# Side-chain replacements in a minibinder against an ArsR family regulator

The target was a bacterial transcriptional regulator of the ArsR family, possibly a single domain of it.

Target sequence: MHREAALDRTFRALADPTRRSMIHALASGEARSAGELGARFRSAQPTISRHLKVLEQACLVERRVEGRVHRFRLRREPLAEASQWLERHQAFWTGAVDQLEQLLKESER

Starting minibinder: DEEEKDAFKVVFEIFLQEFDQYKRRLLRRARRASRKRIRKIFKQIKKEIKKSYYRMLFNDDGLTVDEFVESQENEMEAFIRYLRRR

Co-folded model of the target and the binder:
Amino acid sequence: MHREAALDRTFRALADPTRRSMIHALASGEARSAGELGARFRSAQPTISRHLKVLEQACLVERRVEGRVHRFRLRREPLAEASQWLERHQAFWTGAVDQLEQLLKESER
Amino acid sequence: DEEEKDAFKVVFEIFLQEFDQYKRRLLRRARRASRKRIRKIFKQIKKEIKKSYYRMLFNDDGLTVDEFVESQENEMEAFIRYLRRR
């Protein structure tokens, strides 16, 4: 059984620069086909489809079927969760550094 | 296997980048006499974080990204507590 959590899937999806660019292309909220996304990148359609599957597995895109065309729209929820997670941990480290600074000032006697 | 570890790699790289920024911020605010000590402390912390990351990569610990980051924060809290007692 795979021990990967939803957050892990989100960060794995973000690890590839092409997938990050695809997310950027979808950021306006407009649904786009695989062909439209493929035209923006110099990647073959099977490669684009593979990336879309990874994004779909991370719940970062949703697919709509409009006749023969599949269109993909960004889902922002996993990004918001990852962003909030990062903000929480950044707050911890800011606080830890502040505490370290105070301890160092006290030891300068 | 490598694809499964991509999430940890992304998080680890973010963490190291931010850690360097925290160090630089503290150095800008520190007295000149404290800067050598600050650099030594951050060098040791970074060394321990790297050791933990590589140990996690080679051991089959079953950690999620969240659990790994929490473990590093727990170590930092313990380190601050140690410094406070000295």

All structures and outcomes described here were computed from predicted interfaces, and none was measured.

## Trial 1: E73W

E73W left the design far less likely to bind, by the model. On the binder's third helix, Glu73 had hydrogen-bonded to the target's His89 while lying against Phe92 and Trp93. Tryptophan is much bulkier and cannot accept a hydrogen bond as a carboxylate does. Either could have mattered, but the variant could not be placed reliably on the target.

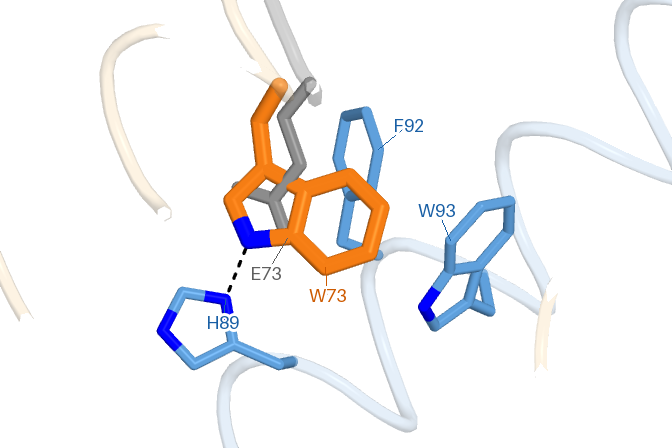
E73W beside the target's His89, Phe92 and Trp93, with the old side chain in gray, the new one in orange and target residues in blue. The close-ups each come from a single predicted structure, whose polar contacts are dashed; a bond that most other predictions lack is treated as absent in the text.

## Trial 2: R37F

R37F, on the second helix, was predicted to be harmless but brought no gain. Phenylalanine kept the arginine's contact with the target's Leu104 and gave up its hydrogen bond to Ser107. That bond appeared dispensable, at least with a nonpolar surface still covering the leucine.

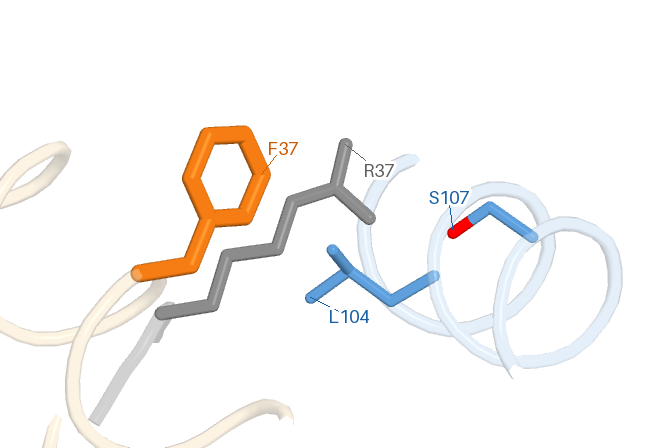
R37F with the target's Leu104 and Ser107.

## Trial 3: E73I

With E73I, the design scored far below the starting one. No dependable complex was predicted. Isoleucine cannot reproduce the glutamate's hydrogen bond to the target's His89, and since it is much smaller than tryptophan, losing the polar group looked a better shared explanation than bulk.

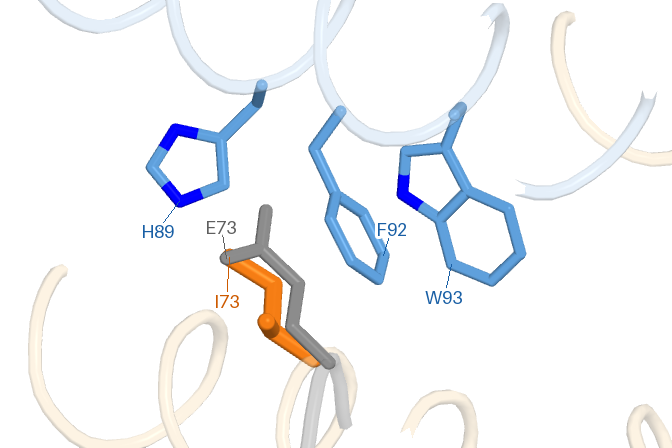
E73I near the target's His89, Phe92 and Trp93.

## Trial 4: G62E

G62E scored about level with the starting design. The binder's Gly62, in a loop, had made no consistent contact, and glutamate only grazed the target's Met1. The added charge found no real partner, which probably explained the indifference.

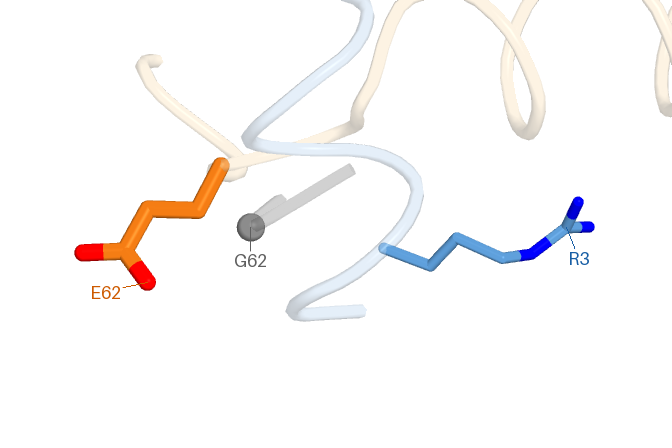
G62E with the target's Arg3.

## Trial 5: F8L

F8L made the design more likely to bind, by the model, and this variant became the working design. On the first helix, Phe8 had only brushed the target's Asp8, and leucine made no lasting contact. Elsewhere, the binder's Thr64 met the target's Asp8, but its Arg31 lost a salt bridge to Glu108, its Ile41 left Leu100, and its Asp66 and Glu67 approached the like-charged Glu4. These contacts did not explain the gain; leucine may have changed how the binder's own helices settled.

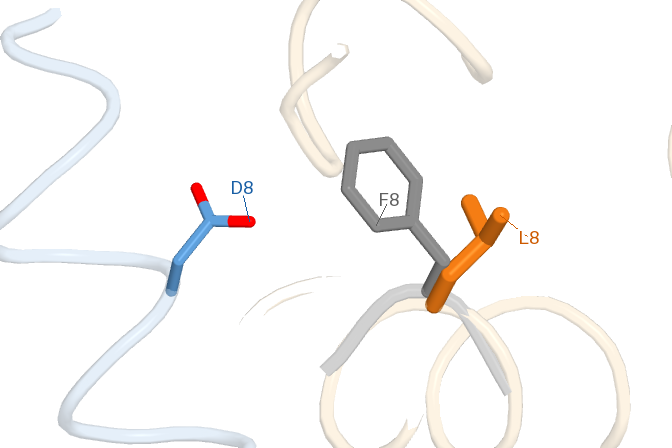
F8L beside the target's Asp8.

## Trial 6: Y22E

The model rated Y22E harmless, though no better, so the tyrosine stayed. It had rested on the target's Trp93 and Val97 from the first helix. Glutamate lost Trp93, kept Val97 and hydrogen-bonded to Thr94. The new polar contact may have offset the missing ring.

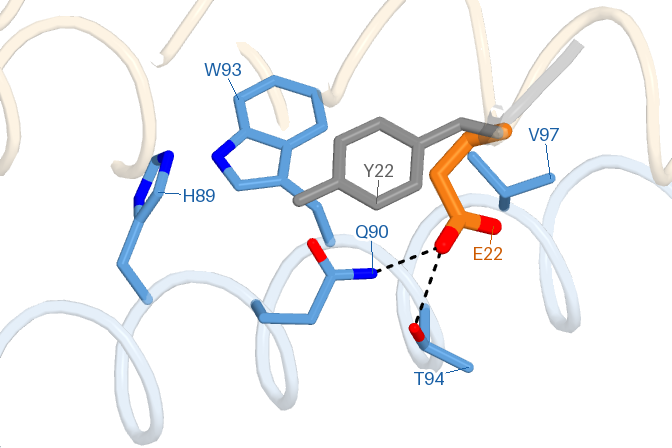
Y22E among the target's His89, Gln90, Trp93, Thr94 and Val97.

## Trial 7: E18W, R29H, S34Q, I80L

Together, E18W, R29H, S34Q and I80L scored above the working design, and all four were carried forward.

The binder's Glu18, on the first helix, had reached only the target's Gln90. Tryptophan gave up that hydrogen bond but spread across Leu86, His89, Gln90 and Trp93, a broad surface suited to a large ring. On the second helix, Ser34 had scarcely reached the target's Glu108, whereas the longer glutamine lay against it and hydrogen-bonded to Ser107 and the Leu104 backbone. The binder's Leu80 added the target's Leu100 to isoleucine's contacts with Ala96 and Gln99. R29H, meanwhile, removed salt bridges to the target's Asp98 and Glu101. The added contacts plausibly outweighed that loss, but no single replacement could be credited.

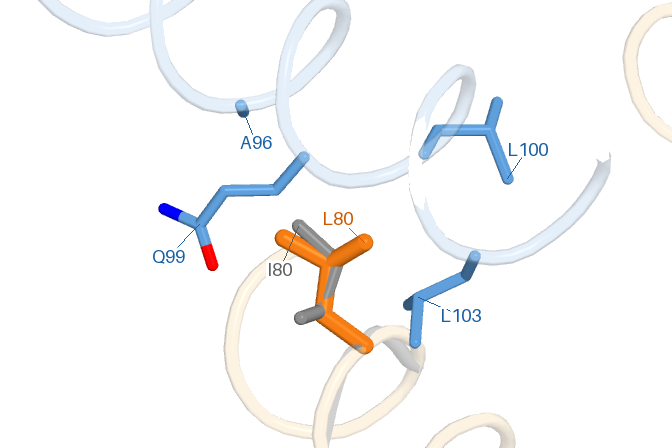
I80L with the target's Ala96, Gln99, Leu100 and Leu103.

## Trial 8: Y22R, R25H, I38L, V69K

The combination of Y22R, R25H, I38L and V69K was predicted to be very harmful. It gave no trustworthy binding arrangement. The binder's Tyr22 had been covering the target's Trp93 and Val97 and hydrogen-bonding to Thr94 and the Gln90 backbone, while its Arg25 paired with Asp98 and Glu101. Mostly neutral histidine would replace those salt bridges poorly. Leucine reshaped a contact with the target's Leu104, and lysine put a charge where valine had met Trp85 and His89. Any of these could have contributed.

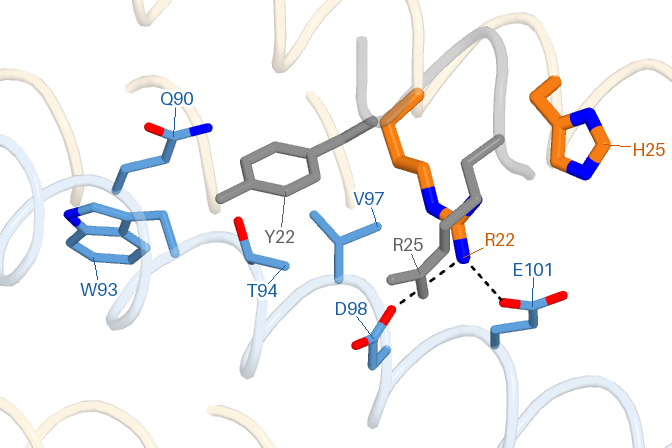
Y22R and R25H with the target's Gln90, Trp93, Thr94, Val97, Asp98 and Glu101.

## Trial 9: D6A, H29R, V69M, E73H

D6A, H29R, V69M and E73H left the design about as likely to bind as before, by the model, and were not kept. The binder's His73 preserved the glutamate's hydrogen bonds, which by then reached the target's Trp93 as well as His89. That suggested the site needed suitable hydrogen bonding more than negative charge. The binder's Met69 retained valine's partners, and its Ala6 loosened contact with the target's Ala15. Its Arg29 regained a salt bridge to the target's Glu101 but sat near the positive Lys105.

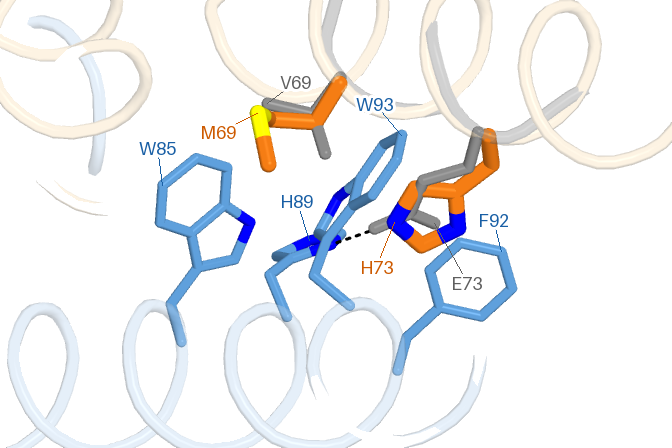
E73H and V69M against the target's Trp85, His89, Phe92 and Trp93.

## Trial 10: I49M

I49M scored neither above nor below the working design to any clear degree. At this second-helix position, neither isoleucine nor methionine held contact with the target, so a swap between nonpolar side chains had little to change at the interface.

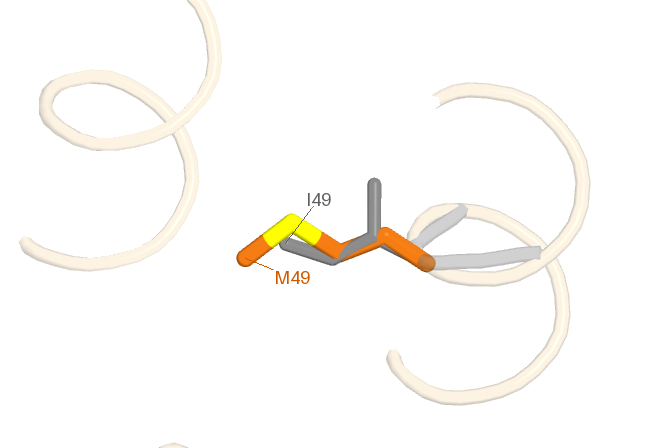
I49M, with no target residue near enough to be drawn.

## Trial 11: V69M

On its own, V69M was predicted to be neutral. From the third helix, methionine kept valine's contacts with the target's Trp85 and His89 and extended to Trp93. However, the binder's Leu26 left the target's Leu100, and its Arg31 lost a salt bridge to Glu108, perhaps cancelling any benefit.

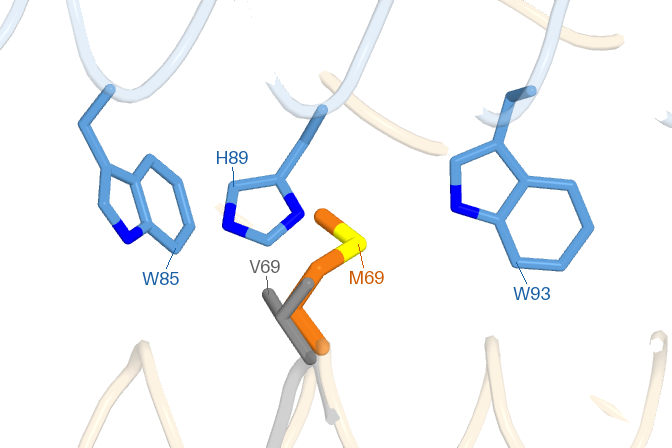
V69M with the target's Trp85, His89 and Trp93.

## Trial 12: E3I, A7S, Y22R, L80R

A variant carrying E3I, A7S, Y22R and L80R scored far below the working design. The model found no convincing fit. The binder's Glu3 had touched the target's Arg12, and its Ala7 had nestled against Asp8, Phe11 and Arg12. Isoleucine removed a complementary charge, serine added polarity to a small nonpolar contact, and Arg80 put a charge where leucine had met the target's Ala96 and Leu100. Y22R again displaced the tyrosine, making it a suspect, although it was never tested alone.

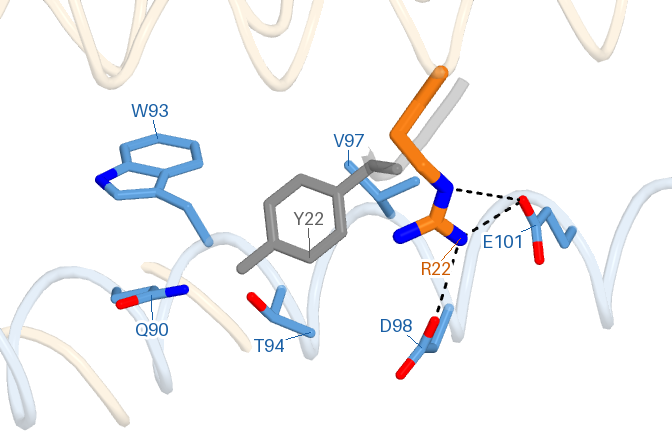
Y22R with the target's Gln90, Trp93, Thr94, Val97, Asp98 and Glu101.

## Trial 13: V11F, F19Y, R25L, T64Y

By the model, V11F, F19Y, R25L and T64Y made binding much less likely. The resulting complex was too uncertain to read. Phenylalanine may have crowded the space valine filled against the target's Phe11 and Trp85, and leucine could not replace arginine's salt bridges to Asp98 and Glu101. F19Y added a hydroxyl to a ring touching the target's Trp93, while T64Y enlarged a loop residue beside its Glu4. Their separate effects remained unknown.

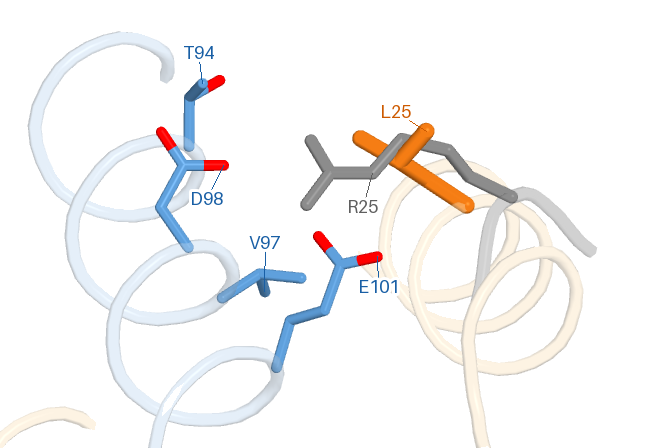
R25L, with the variant overlaid on the earlier design's pose, near the target's Thr94, Val97, Asp98 and Glu101.

## Trial 14: M76F

M76F came out as harmless in the prediction, without improving anything overall. On the third helix, phenylalanine kept methionine's contacts with the target's Trp93 and Ala96 and also reached Leu100. This nonpolar patch apparently accommodated either side chain.

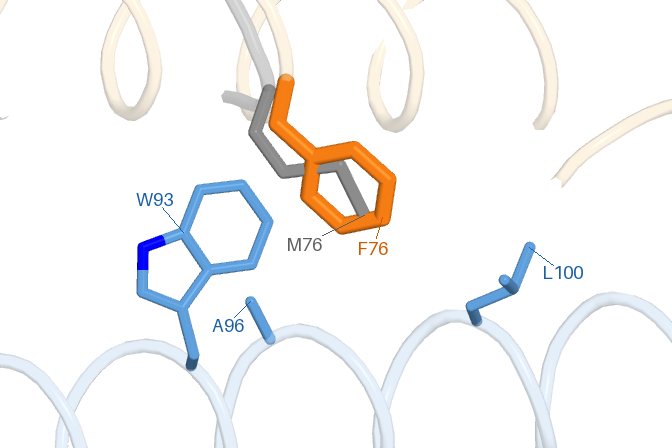
M76F against the target's Trp93, Ala96 and Leu100.

## Trial 15: V10L

After V10L, the design scored much the same. Valine on the first helix had met only the target's Ala15, whereas leucine also reached Phe11 and Leu14. As in the previous trial, extra nonpolar contact was not enough to change the working design.

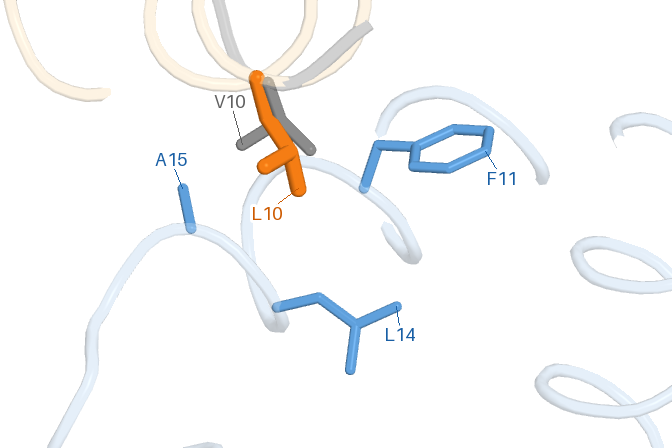
V10L with the target's Phe11, Leu14 and Ala15.

## Trial 16: L26K, V69N, E73T, F79W

L26K, V69N, E73T and F79W were predicted to be harmful as a group. The binder's Lys26 formed salt bridges with the target's Asp98 and Glu101 but abandoned leucine's contacts with Val97 and Leu100. Its Thr73 touched only the target's Phe92, losing the hydrogen bonds to His89 and Trp93. The binder's Asn69 did bond to His89, and its Trp79 met Leu100, but its Trp18 and Phe19 lost contacts. The new interactions seemingly failed to repay a loosened central interface.

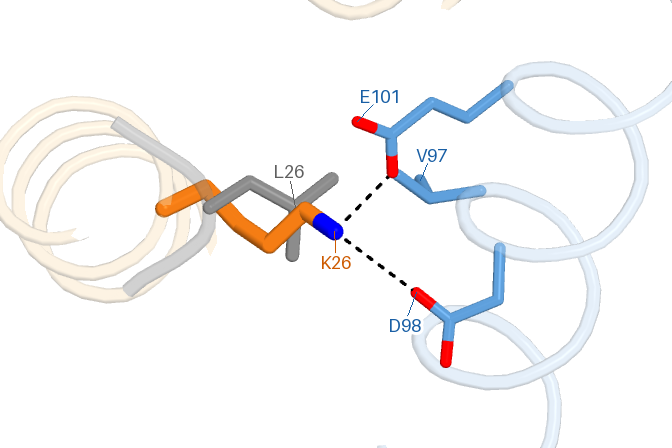
L26K, with the old binder overlaid on the new pose, near the target's Val97, Asp98 and Glu101.

## Trial 17: F19H, Y22I, R37E, E77L

With F19H, Y22I, R37E and E77L, the design fell far below the working design's score. The binder's Ile22 still touched the target's Trp93 and Val97 but made none of tyrosine's hydrogen bonds. Its Glu37 let go of the target's Leu104 and Ser107, whereas phenylalanine there had kept Leu104. The binder's His19 stayed against Trp93, though with a more polar ring, and its Leu77 stayed against Phe92. The losses at positions 22 and 37 were plausible causes, but unproven.

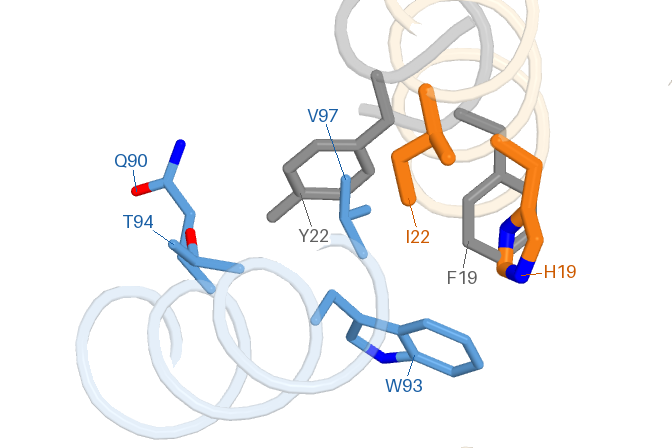
Y22I and F19H with the target's Gln90, Trp93, Thr94 and Val97.

## Trial 18: E3Q, D6S, R25M, L80F

The model judged the design less likely to bind with E3Q, D6S, R25M and L80F. The binder's Gln3 and Ser6 no longer held the target's Arg12 and Ala15, respectively. Its Met25 only skimmed Val97, forfeiting the salt bridges to Asp98 and Glu101, and its Phe80 kept Ala96 and Leu100 but lost Gln99. Every variant lacking Arg25 had fared poorly, suggesting its charge mattered, though other replacements were always present.

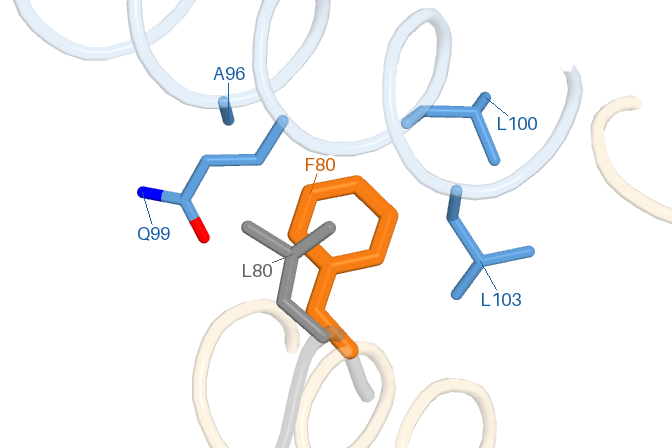
L80F with the target's Ala96, Gln99, Leu100 and Leu103.

## Trial 19: D6F, F19I, Q34W, D66Q

D6F, F19I, Q34W and D66Q scored below the working design. The binder's Trp34 hydrogen-bonded to the target's Glu108 but lost glutamine's bonds to Ser107 and the Leu104 backbone, and the nearby binder residue Ile38 left Leu104. Its Phe6 and Ile19 kept their respective partners, Ala15 and Trp93. Its Gln66 removed a like-charge approach to the target's Glu4 while still bonding to Trp85. A weaker hold around Leu104 may have outweighed that relief.

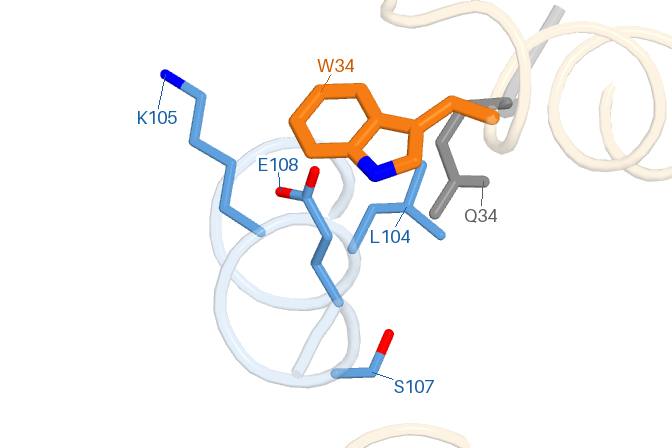
Q34W near the target's Leu104, Lys105, Ser107 and Glu108.

## The best design

The best design came from trial 7 and carried F8L, E18W, R29H, S34Q and I80L. It scored far above the start, with a confidently predicted interface.

Final sequence: DEEEKDALKVVFEIFLQWFDQYKRRLLRHARRAQRKRIRKIFKQIKKEIKKSYYRMLFNDDGLTVDEFVESQENEMEAFLRYLRRR

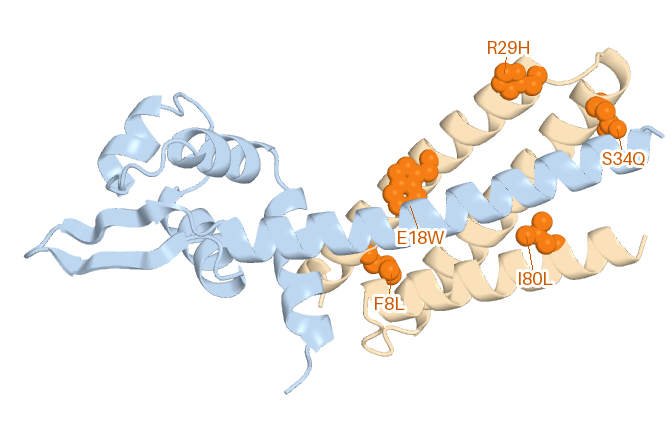
The whole final complex, with the target in pale blue, the binder in pale orange and side chains that differ from the start as orange spheres.

## What the predictions favored against this target

The predictions favored nonpolar coverage of the target's helical face from Trp85 to Leu104. The binder's Trp18, Phe19, Tyr22 and Met76 surrounded Trp93, while its Leu26, Ile38, Ile41 and Leu80 covered the stretch including Val97, Leu100 and Leu104. Its small Ala7, Val11 and Val65 met the target's Phe11. Larger nonpolar side chains at binder positions 10, 69 and 76 were tolerated without benefit, and leucine was preferred to phenylalanine at position 8, for reasons the contacts did not reveal.

The clearest polar requirement was at binder position 73, where glutamate, or histidine in one combination, hydrogen-bonded to the target's His89 and Trp93. Tryptophan and isoleucine were the replacements to avoid there. Position 22 appeared to suit a side chain able to bond to the target's Thr94, as tyrosine and glutamate did.

More tentatively, since the evidence came from grouped replacements, the predictions favored Arg25 opposite the target's Asp98 and Glu101, and Gln34 beside its Ser107. They argued against charges in place of the binder's Leu26, Val69 or Leu80, arginine at position 22, and glutamate at position 37.